An aspartate near the end of a helix stands out on this target, an HTH arsR-type domain-containing protein from a Planctomycetota bacterium. The starting antibody Fv holds it by both side chain and backbone. All structures and binding outcomes here are predictions, with no measured affinities behind them.

Target: MELDRLIHERVRLGIVSALAVNGSLTFTDLRSLLGTTDGNLSAHARRLEDAGYVLCRKTFEGRTPKTEYQLTDIGRQELNAYLNHMEAIIQATRD

Starting Fv: VH: QVQLQESGPGLVAPSQSLSITCTVSGFSLTSFVVNWVRQPPGKGLEWLGMILPLGSTNYNSALKSRLSISKDNSKSQVFLKMNSLHTDDTARYYCARLWRLGLAYWGQGTTVTVSS VL: DIVLTQSPASLSASVGETVTITCRASGNVEGFIAWYQQKQGKSPQLLVYYASRLVDGVPSRFSGSGSGTQYSLKINSLQPDDFGSYYCQHVDTISTFGGGTKLEIK

Co-folded model of the target and the binder:
Amino acid sequence: MELDRLIHERVRLGIVSALAVNGSLTFTDLRSLLGTTDGNLSAHARRLEDAGYVLCRKTFEGRTPKTEYQLTDIGRQELNAYLNHMEAIIQATRD
Amino acid sequence: QVQLQESGPGLVAPSQSLSITCTVSGFSLTSFVVNWVRQPPGKGLEWLGMILPLGSTNYNSALKSRLSISKDNSKSQVFLKMNSLHTDDTARYYCARLWRLGLAYWGQGTTVTVSS
Amino acid sequence: DIVLTQSPASLSASVGETVTITCRASGNVEGFIAWYQQKQGKSPQLLVYYASRLVDGVPSRFSGSGSGTQYSLKINSLQPDDFGSYYCQHVDTISTFGGGTKLEIK
Repeated sequence: MELDRLIHERVRLGIVSALAVNGSLTFTDLRSLLGTTDGNLSAHARRLEDAGYVLCRKTFEGRTPKTEYQLTDIGRQELNAYLNHMEAIIQATRD
Repeated sequence: QVQLQESGPGLVAPSQSLSITCTVSGFSLTSFVVNWVRQPPGKGLEWLGMILPLGSTNYNSALKSRLSISKDNSKSQVFLKMNSLHTDDTARYYCARLWRLGLAYWGQGTTVTVSS
Repeated sequence: DIVLTQSPASLSASVGETVTITCRASGNVEGFIAWYQQKQGKSPQLLVYYASRLVDGVPSRFSGSGSGTQYSLKINSLQPDDFGSYYCQHVDTISTFGGGTKLEIK
């Protein structure tokens, strides 16, 4: 049983988990939540976007452009599978 | 370079099973979703199913009872199996990789003819 | 599953004309629509994803638009290379294709 290599990374797990709980978040929201640099966040979010797990949108708050992210249904399905595999690993370790 | 290539049996009798292998290169099956799509001669595209990096599968609801998609990550191969073939299953079968929210990379396809 | 109804099923047009192909979904697909071009004997080629985002290298005379249940692919100033078949696709955990539109030279 292997963990999803896209999701099993500290920053990317943080991204998909935060989006699953909060629906959509801006780049700034995610950066604050995860405590990472702009470049590191951008690179990890791009990998999730390229895989189809995350949708990236350009939006506006008033006249200020914002980058927003949301989890796709494909991404949510993979996150759920990841969490199930992690739970199985934890259970096996405790047995 | 991202590449996908299908290999299948060509001719199969009705009621038998179809097995097609998609061999990929230039990317890891642990990082990308692979889809199966078919096209009967002179007709449109029909989505068959997909396999996600962790191995989860989703299928066209009308065909789900006859389809099985699996993969071997270490061999860079994705497999399509379809049981109980009919002549209507005659088609060109493609594998394709998701990129963002579209199928950006396709194999050349392999033709399967279901005939007695 | 979402059903996509593409129209027209076939279309004849001349070089230089502008054409629009439509794709109607049986339910709200929230912009998760891709468009493909397929030349005779070739694999499909992705043109547009997420309703309106053009793939790099696709000519700017192609554009996608729409929301909710109604989506369109517009081709401005048709070129000889643009004739072929076009498909829309709903991209989700269960995907479906439209029935296709054959674009022929008049």

That aspartate is Asp50, and its partner is VH Arg100. Numbering is sequential along each chain; residues marked VH or VL are the antibody's, and the rest are the target's. Each candidate is compared with the template, the best design so far.

## Candidate 1: VL 50

VL Tyr50Ser is predicted to destabilize the complex severely. The CDR-L2 tyrosine lies against Leu55 and Arg57 on a target strand. With serine, the Fv docks differently, and this position makes a backbone hydrogen bond with Arg5 instead. The broad ring probably helps fix the original pose.

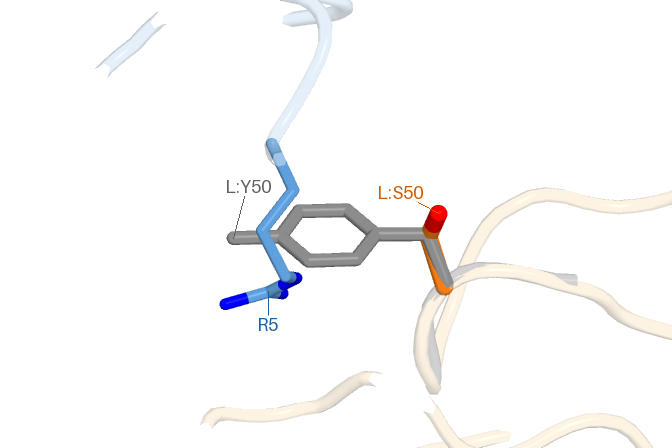
VL Tyr50Ser near Arg5, with the old binder laid onto the new pose (old side chain gray, new orange, target residues blue). Dashes in these pictures mark polar contacts in a single prediction; the discussion ignores those that don't recur across predictions.

## Candidate 2: VL 53

VL Arg53Ser brings a large predicted loss. This CDR-L2 arginine hydrogen-bonds to the backbone of Cys56, and the mutant has no reliable pose. Serine is presumably too short to reach the strand.

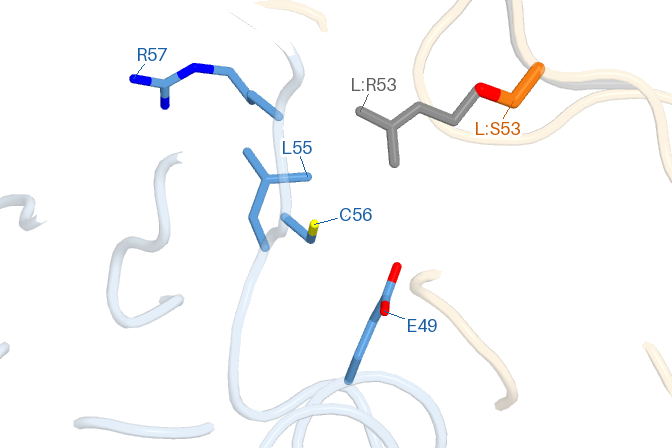
VL Arg53Ser laid onto the earlier pose, beside Glu49, Leu55, Cys56 and Arg57.

## Candidate 3: VH 50 and 100

With VH Met50Tyr/Arg100Tyr, predicted binding is sharply reduced, and the docking becomes uncertain. VH Met50 in CDR-H2 has no consistent contact. VH Arg100 in CDR-H3, although near the like-charged Arg46, rests against Glu49 and holds Asp50 through a salt bridge and a backbone hydrogen bond. Losing that charge pairing is a plausible cause, but added bulk at VH 50 could also be responsible.

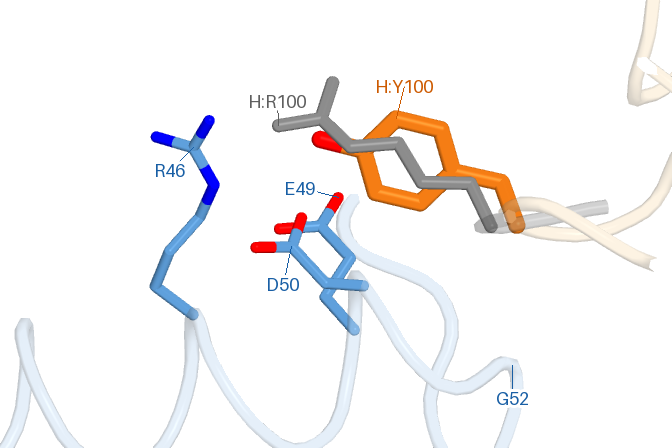
VH Arg100Tyr beside Arg46, Glu49, Asp50 and Gly52.

## Candidate 4: VH 50

VH Met50Val leaves predicted binding essentially unchanged. Neither residue touches the target consistently, so a smaller hydrophobic side chain seems to cost little.

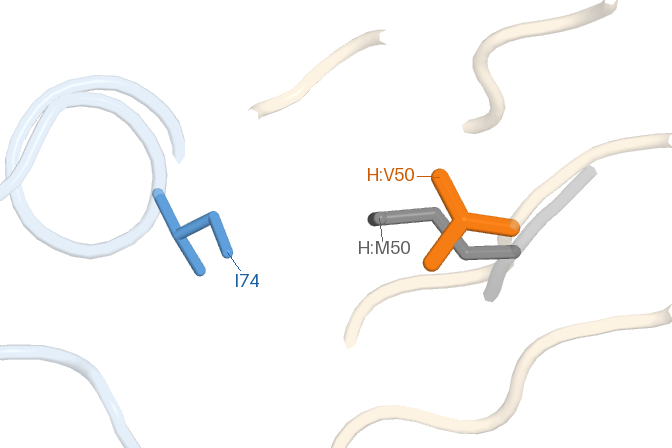
VH Met50Val near Ile74.

## Candidate 5: VH 30

The predicted effect of VH Thr30Asn is neutral. The CDR-H1 threonine sits against Arg5, whereas asparagine brushes Glu2, Asp4, Arg5 and Leu6. This N-terminal loop appears to accept either small polar residue.

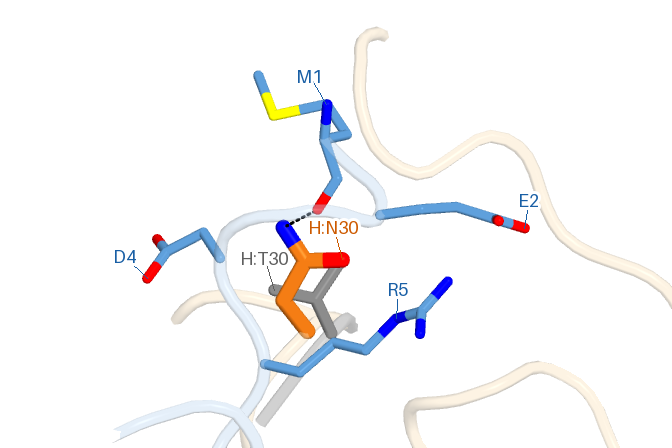
VH Thr30Asn beside Met1, Glu2, Asp4 and Arg5.

## Candidate 6: VH 33 and VL 31

VH Val33Ile with VL Gly31Lys gives no clear predicted gain or loss. In CDR-H1, the valine grazes Ala51 and Ile74, and the longer isoleucine adds only a light touch on Tyr53. VL 31 in CDR-L1 has no lasting contact either way. The template is still the starting Fv.

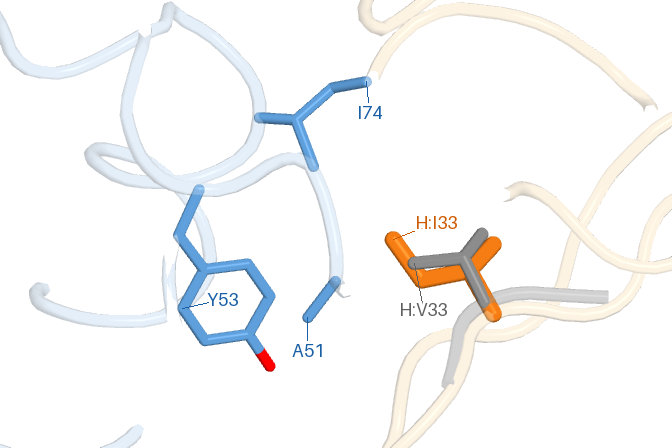
VH Val33Ile near Ala51, Tyr53 and Ile74.

## Candidate 7: VH 52 and 53

Predicted binding is about the same with VH Leu52Phe/Pro53Leu. In CDR-H2, phenylalanine keeps the packing of VH Leu52 on Gln77 and Glu78 and also reaches Ile74. VH Pro53 lies against Tyr53 and Glu78, while its replacement meets Leu6 and makes a backbone hydrogen bond with Glu78. The larger side chains seem to rearrange the fit without improving it.

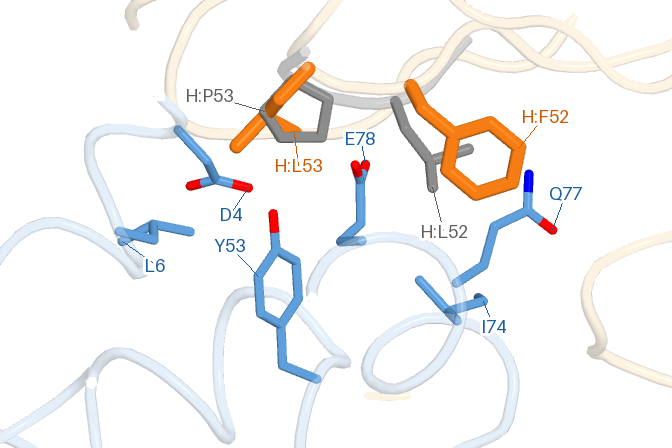
VH Leu52Phe/Pro53Leu among Asp4, Leu6, Tyr53, Ile74, Gln77 and Glu78.

## Candidate 8: VH 31 and 33

VH Ser31Asp/Val33Ile is predicted to stabilize the complex, and this candidate becomes the template. In CDR-H1, serine's packing on Leu6 gives way to light aspartate contacts with Leu6, Arg47 and Ala51. The isoleucine still only skims Ala51 and Ile74, but VH Met50 now settles against Ile74.

A negative charge near Arg47 is a reasonable explanation, especially as the isoleucine brought no predicted gain in candidate 6. Neither mutation is tried alone, however, so the credit belongs to the pair.

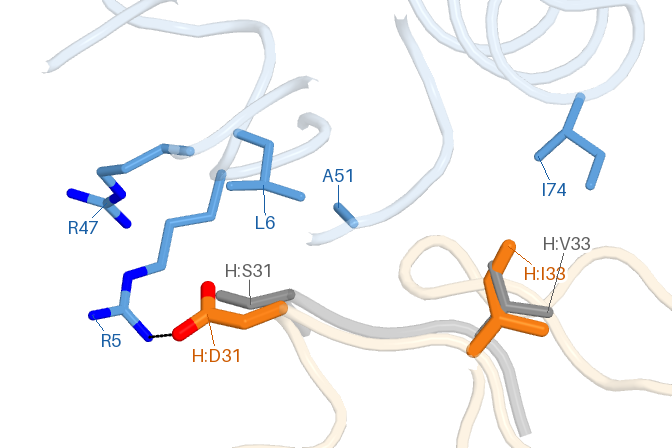
VH Ser31Asp/Val33Ile near Arg5, Leu6, Arg47, Ala51 and Ile74.

## Candidate 9: VH 101

VH Leu101Ile has little predicted effect. The CDR-H3 leucine lightly touches Gly52, Leu55 and Thr72; its isomer loses Gly52, while VL Phe32 comes to rest on Thr72. Such loose contact probably places few demands on side-chain shape.

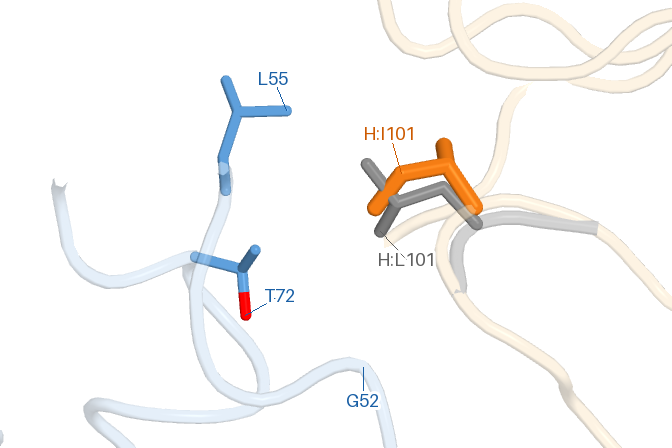
VH Leu101Ile beside Gly52, Leu55 and Thr72.

## Candidate 10: VH 54

VH Leu54Gly yields a predicted gain and is carried forward in the new template. The CDR-H2 leucine packs against Leu3, Asp4, Ala81 and His85 and makes a backbone hydrogen bond with Glu78. Glycine merely brushes Glu2, Asp4 and Glu78, and VH Leu52 loses its packing on Gln77.

In exchange, VH Pro53 meets Leu6, VH Ser56 hydrogen-bonds to Glu78, and framework VH Asn73 hydrogen-bonds to Glu2. Removing the side chain, or freeing the backbone, may let the loop settle so that its neighbors reach these acidic groups. A residue with extensive contacts can still be worth replacing.

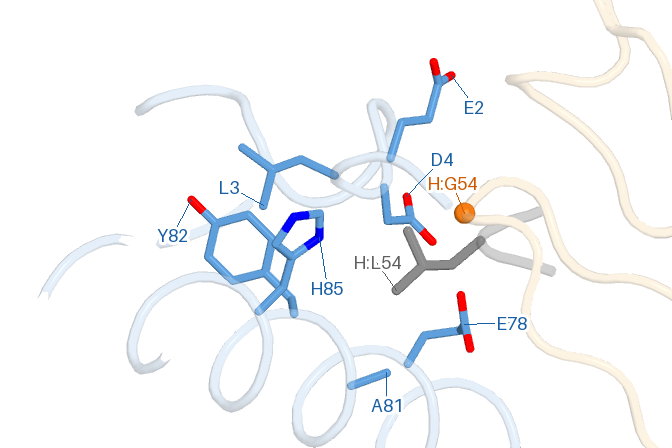
VH Leu54Gly among Glu2, Leu3, Asp4, Glu78, Ala81, Tyr82 and His85.

## Candidate 11: VH 50

For VH Met50Gln, predicted binding holds steady. Methionine packs on Ile74 in this template, and the polar glutamine only grazes it. That packing therefore seems to contribute little by itself.

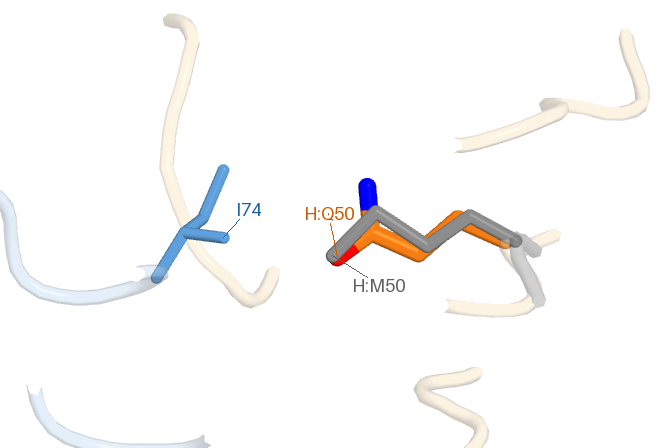
VH Met50Gln beside Ile74.

## Candidate 12: VL 92

VL Asp92Ser makes no appreciable difference to predicted binding. The CDR-L3 aspartate lies against the like-charged Asp73, and serine replaces that pairing with a hydrogen bond. The chemistry looks more favorable, so the contacts do not explain the flat result.

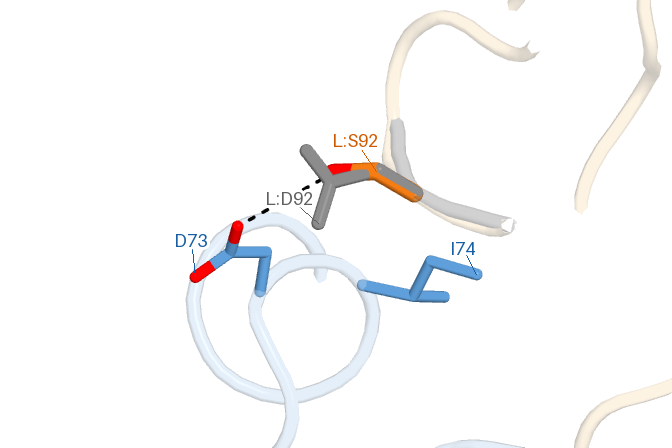
VL Asp92Ser near Asp73 and Ile74.

## Candidate 13: VL 29 and 55

VL Val29Ala/Val55Ala is predicted neither to stabilize nor to destabilize the complex. These CDR-L1 and CDR-L2 positions have no regular target contact before or after. Elsewhere, VH Arg100 gains packing on Asp50, with no evident benefit.

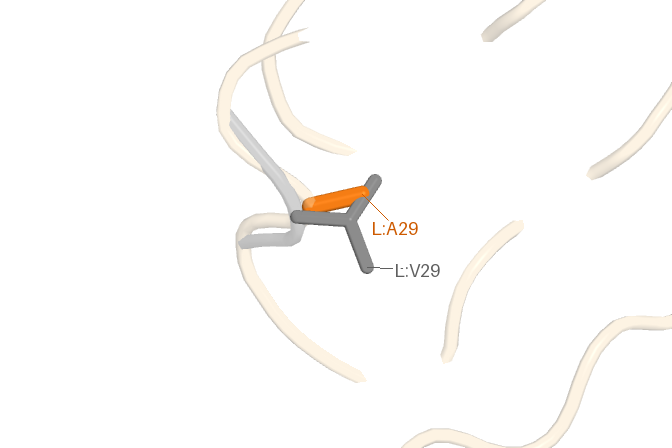
VL Val29Ala, with no target residue close enough to draw.

## Candidate 14: VH 52 and VL 32

Together, VH Leu52Ile and VL Phe32Ile have a negligible predicted effect. VH 52 keeps Glu78 and adds Tyr53, while VL 32 in CDR-L1 loses its faint contacts with Leu55 and Thr72. VH Leu101 now packs on Thr72, and VL Arg53 forms a salt bridge with Glu49. These small shifts may offset one another.

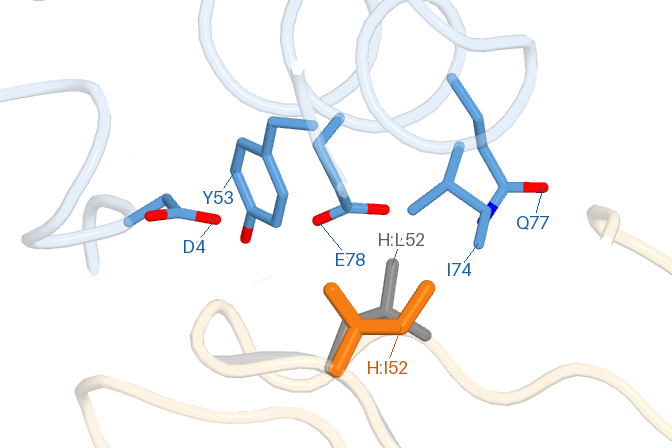
VH Leu52Ile among Asp4, Tyr53, Ile74, Gln77 and Glu78.

## Candidate 15: VH 98

Predicted binding is unchanged by VH Leu98Ile. Both CDR-H3 side chains skim Asp50, Ala51 and Ile74, and only leucine reaches Gly52. As at VH 101, the fit appears loose enough for either isomer.

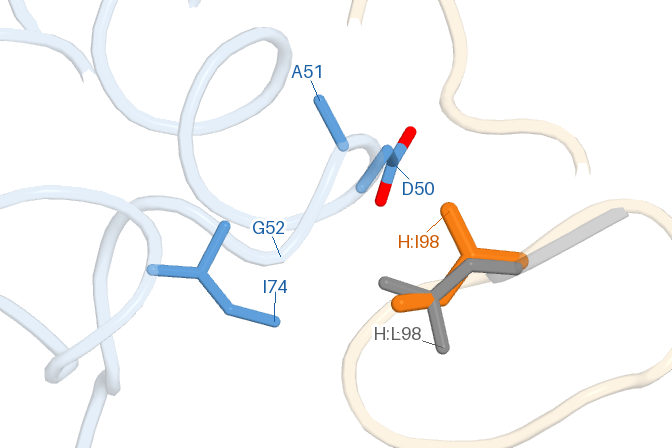
VH Leu98Ile near Asp50, Ala51, Gly52 and Ile74.

## Candidate 16: VL 92

VL Asp92Tyr leaves the complex about as stable as the template in the prediction. Tyrosine removes the like charge while both packing on Asp73 and hydrogen-bonding to it. Since aspartate, serine and tyrosine fare alike, the repulsion may be weak, perhaps screened by water.

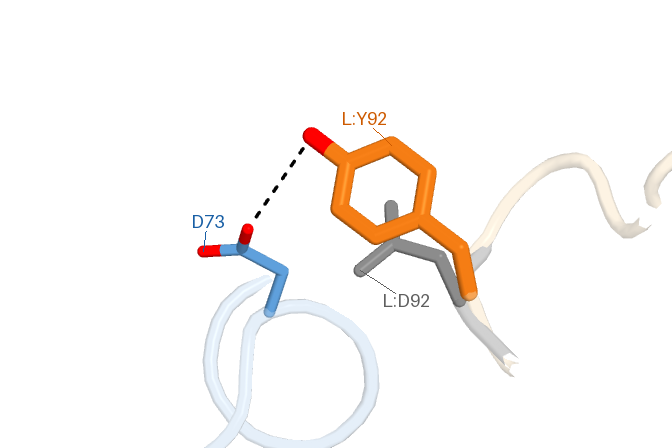
VL Asp92Tyr beside Asp73.

## What the target wants

The best design is candidate 10, which carries VH Ser31Asp/Val33Ile/Leu54Gly and shows a large predicted gain over the start. In its confidently modelled interface, VH Asp31 forms a salt bridge with Arg47, and VH Ile33 packs on Ile74.

Final Fv: VH: QVQLQESGPGLVAPSQSLSITCTVSGFSLTDFIVNWVRQPPGKGLEWLGMILPGGSTNYNSALKSRLSISKDNSKSQVFLKMNSLHTDDTARYYCARLWRLGLAYWGQGTTVTVSS VL: DIVLTQSPASLSASVGETVTITCRASGNVEGFIAWYQQKQGKSPQLLVYYASRLVDGVPSRFSGSGSGTQYSLKINSLQPDDFGSYYCQHVDTISTFGGGTKLEIK

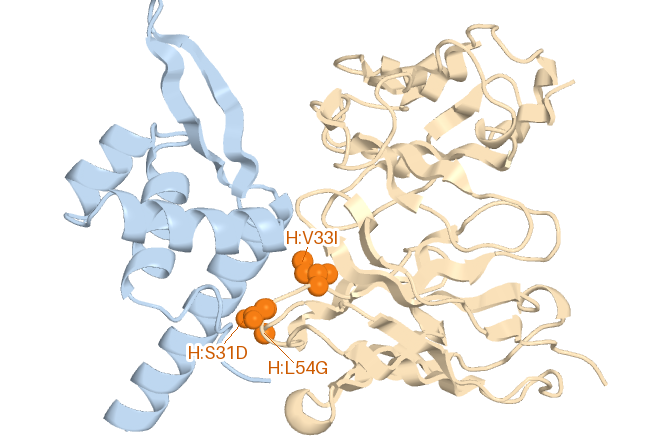
The final complex, with the target pale blue, the binder pale orange and the mutated side chains as orange spheres.

The predictions most clearly favor keeping CDR-L2 on the target strand, with an aromatic ring at VL 50 against Leu55 and Arg57, and a long hydrogen-bond donor at VL 53 for the Cys56 backbone. They also favor complementary charges along the neighboring helix: VH Arg100 for Asp50, and VH Asp31 for Arg47 together with VH Ile33, although these assignments rest on paired mutations.

At VH 54 they prefer glycine to leucine, with VH Ser56 and VH Asn73 supplying hydrogen bonds to Glu78 and Glu2. VH Asn58 and VL Thr93 maintain contact with Gln77. VL 92 and the loosely fitting VH 98 and 101 accept the alternatives tried, and VH 50 tolerates valine or glutamine. The changes to avoid, on these predictions, are shortening VL 50 or VL 53 to serine and placing tyrosines together at VH 50 and 100.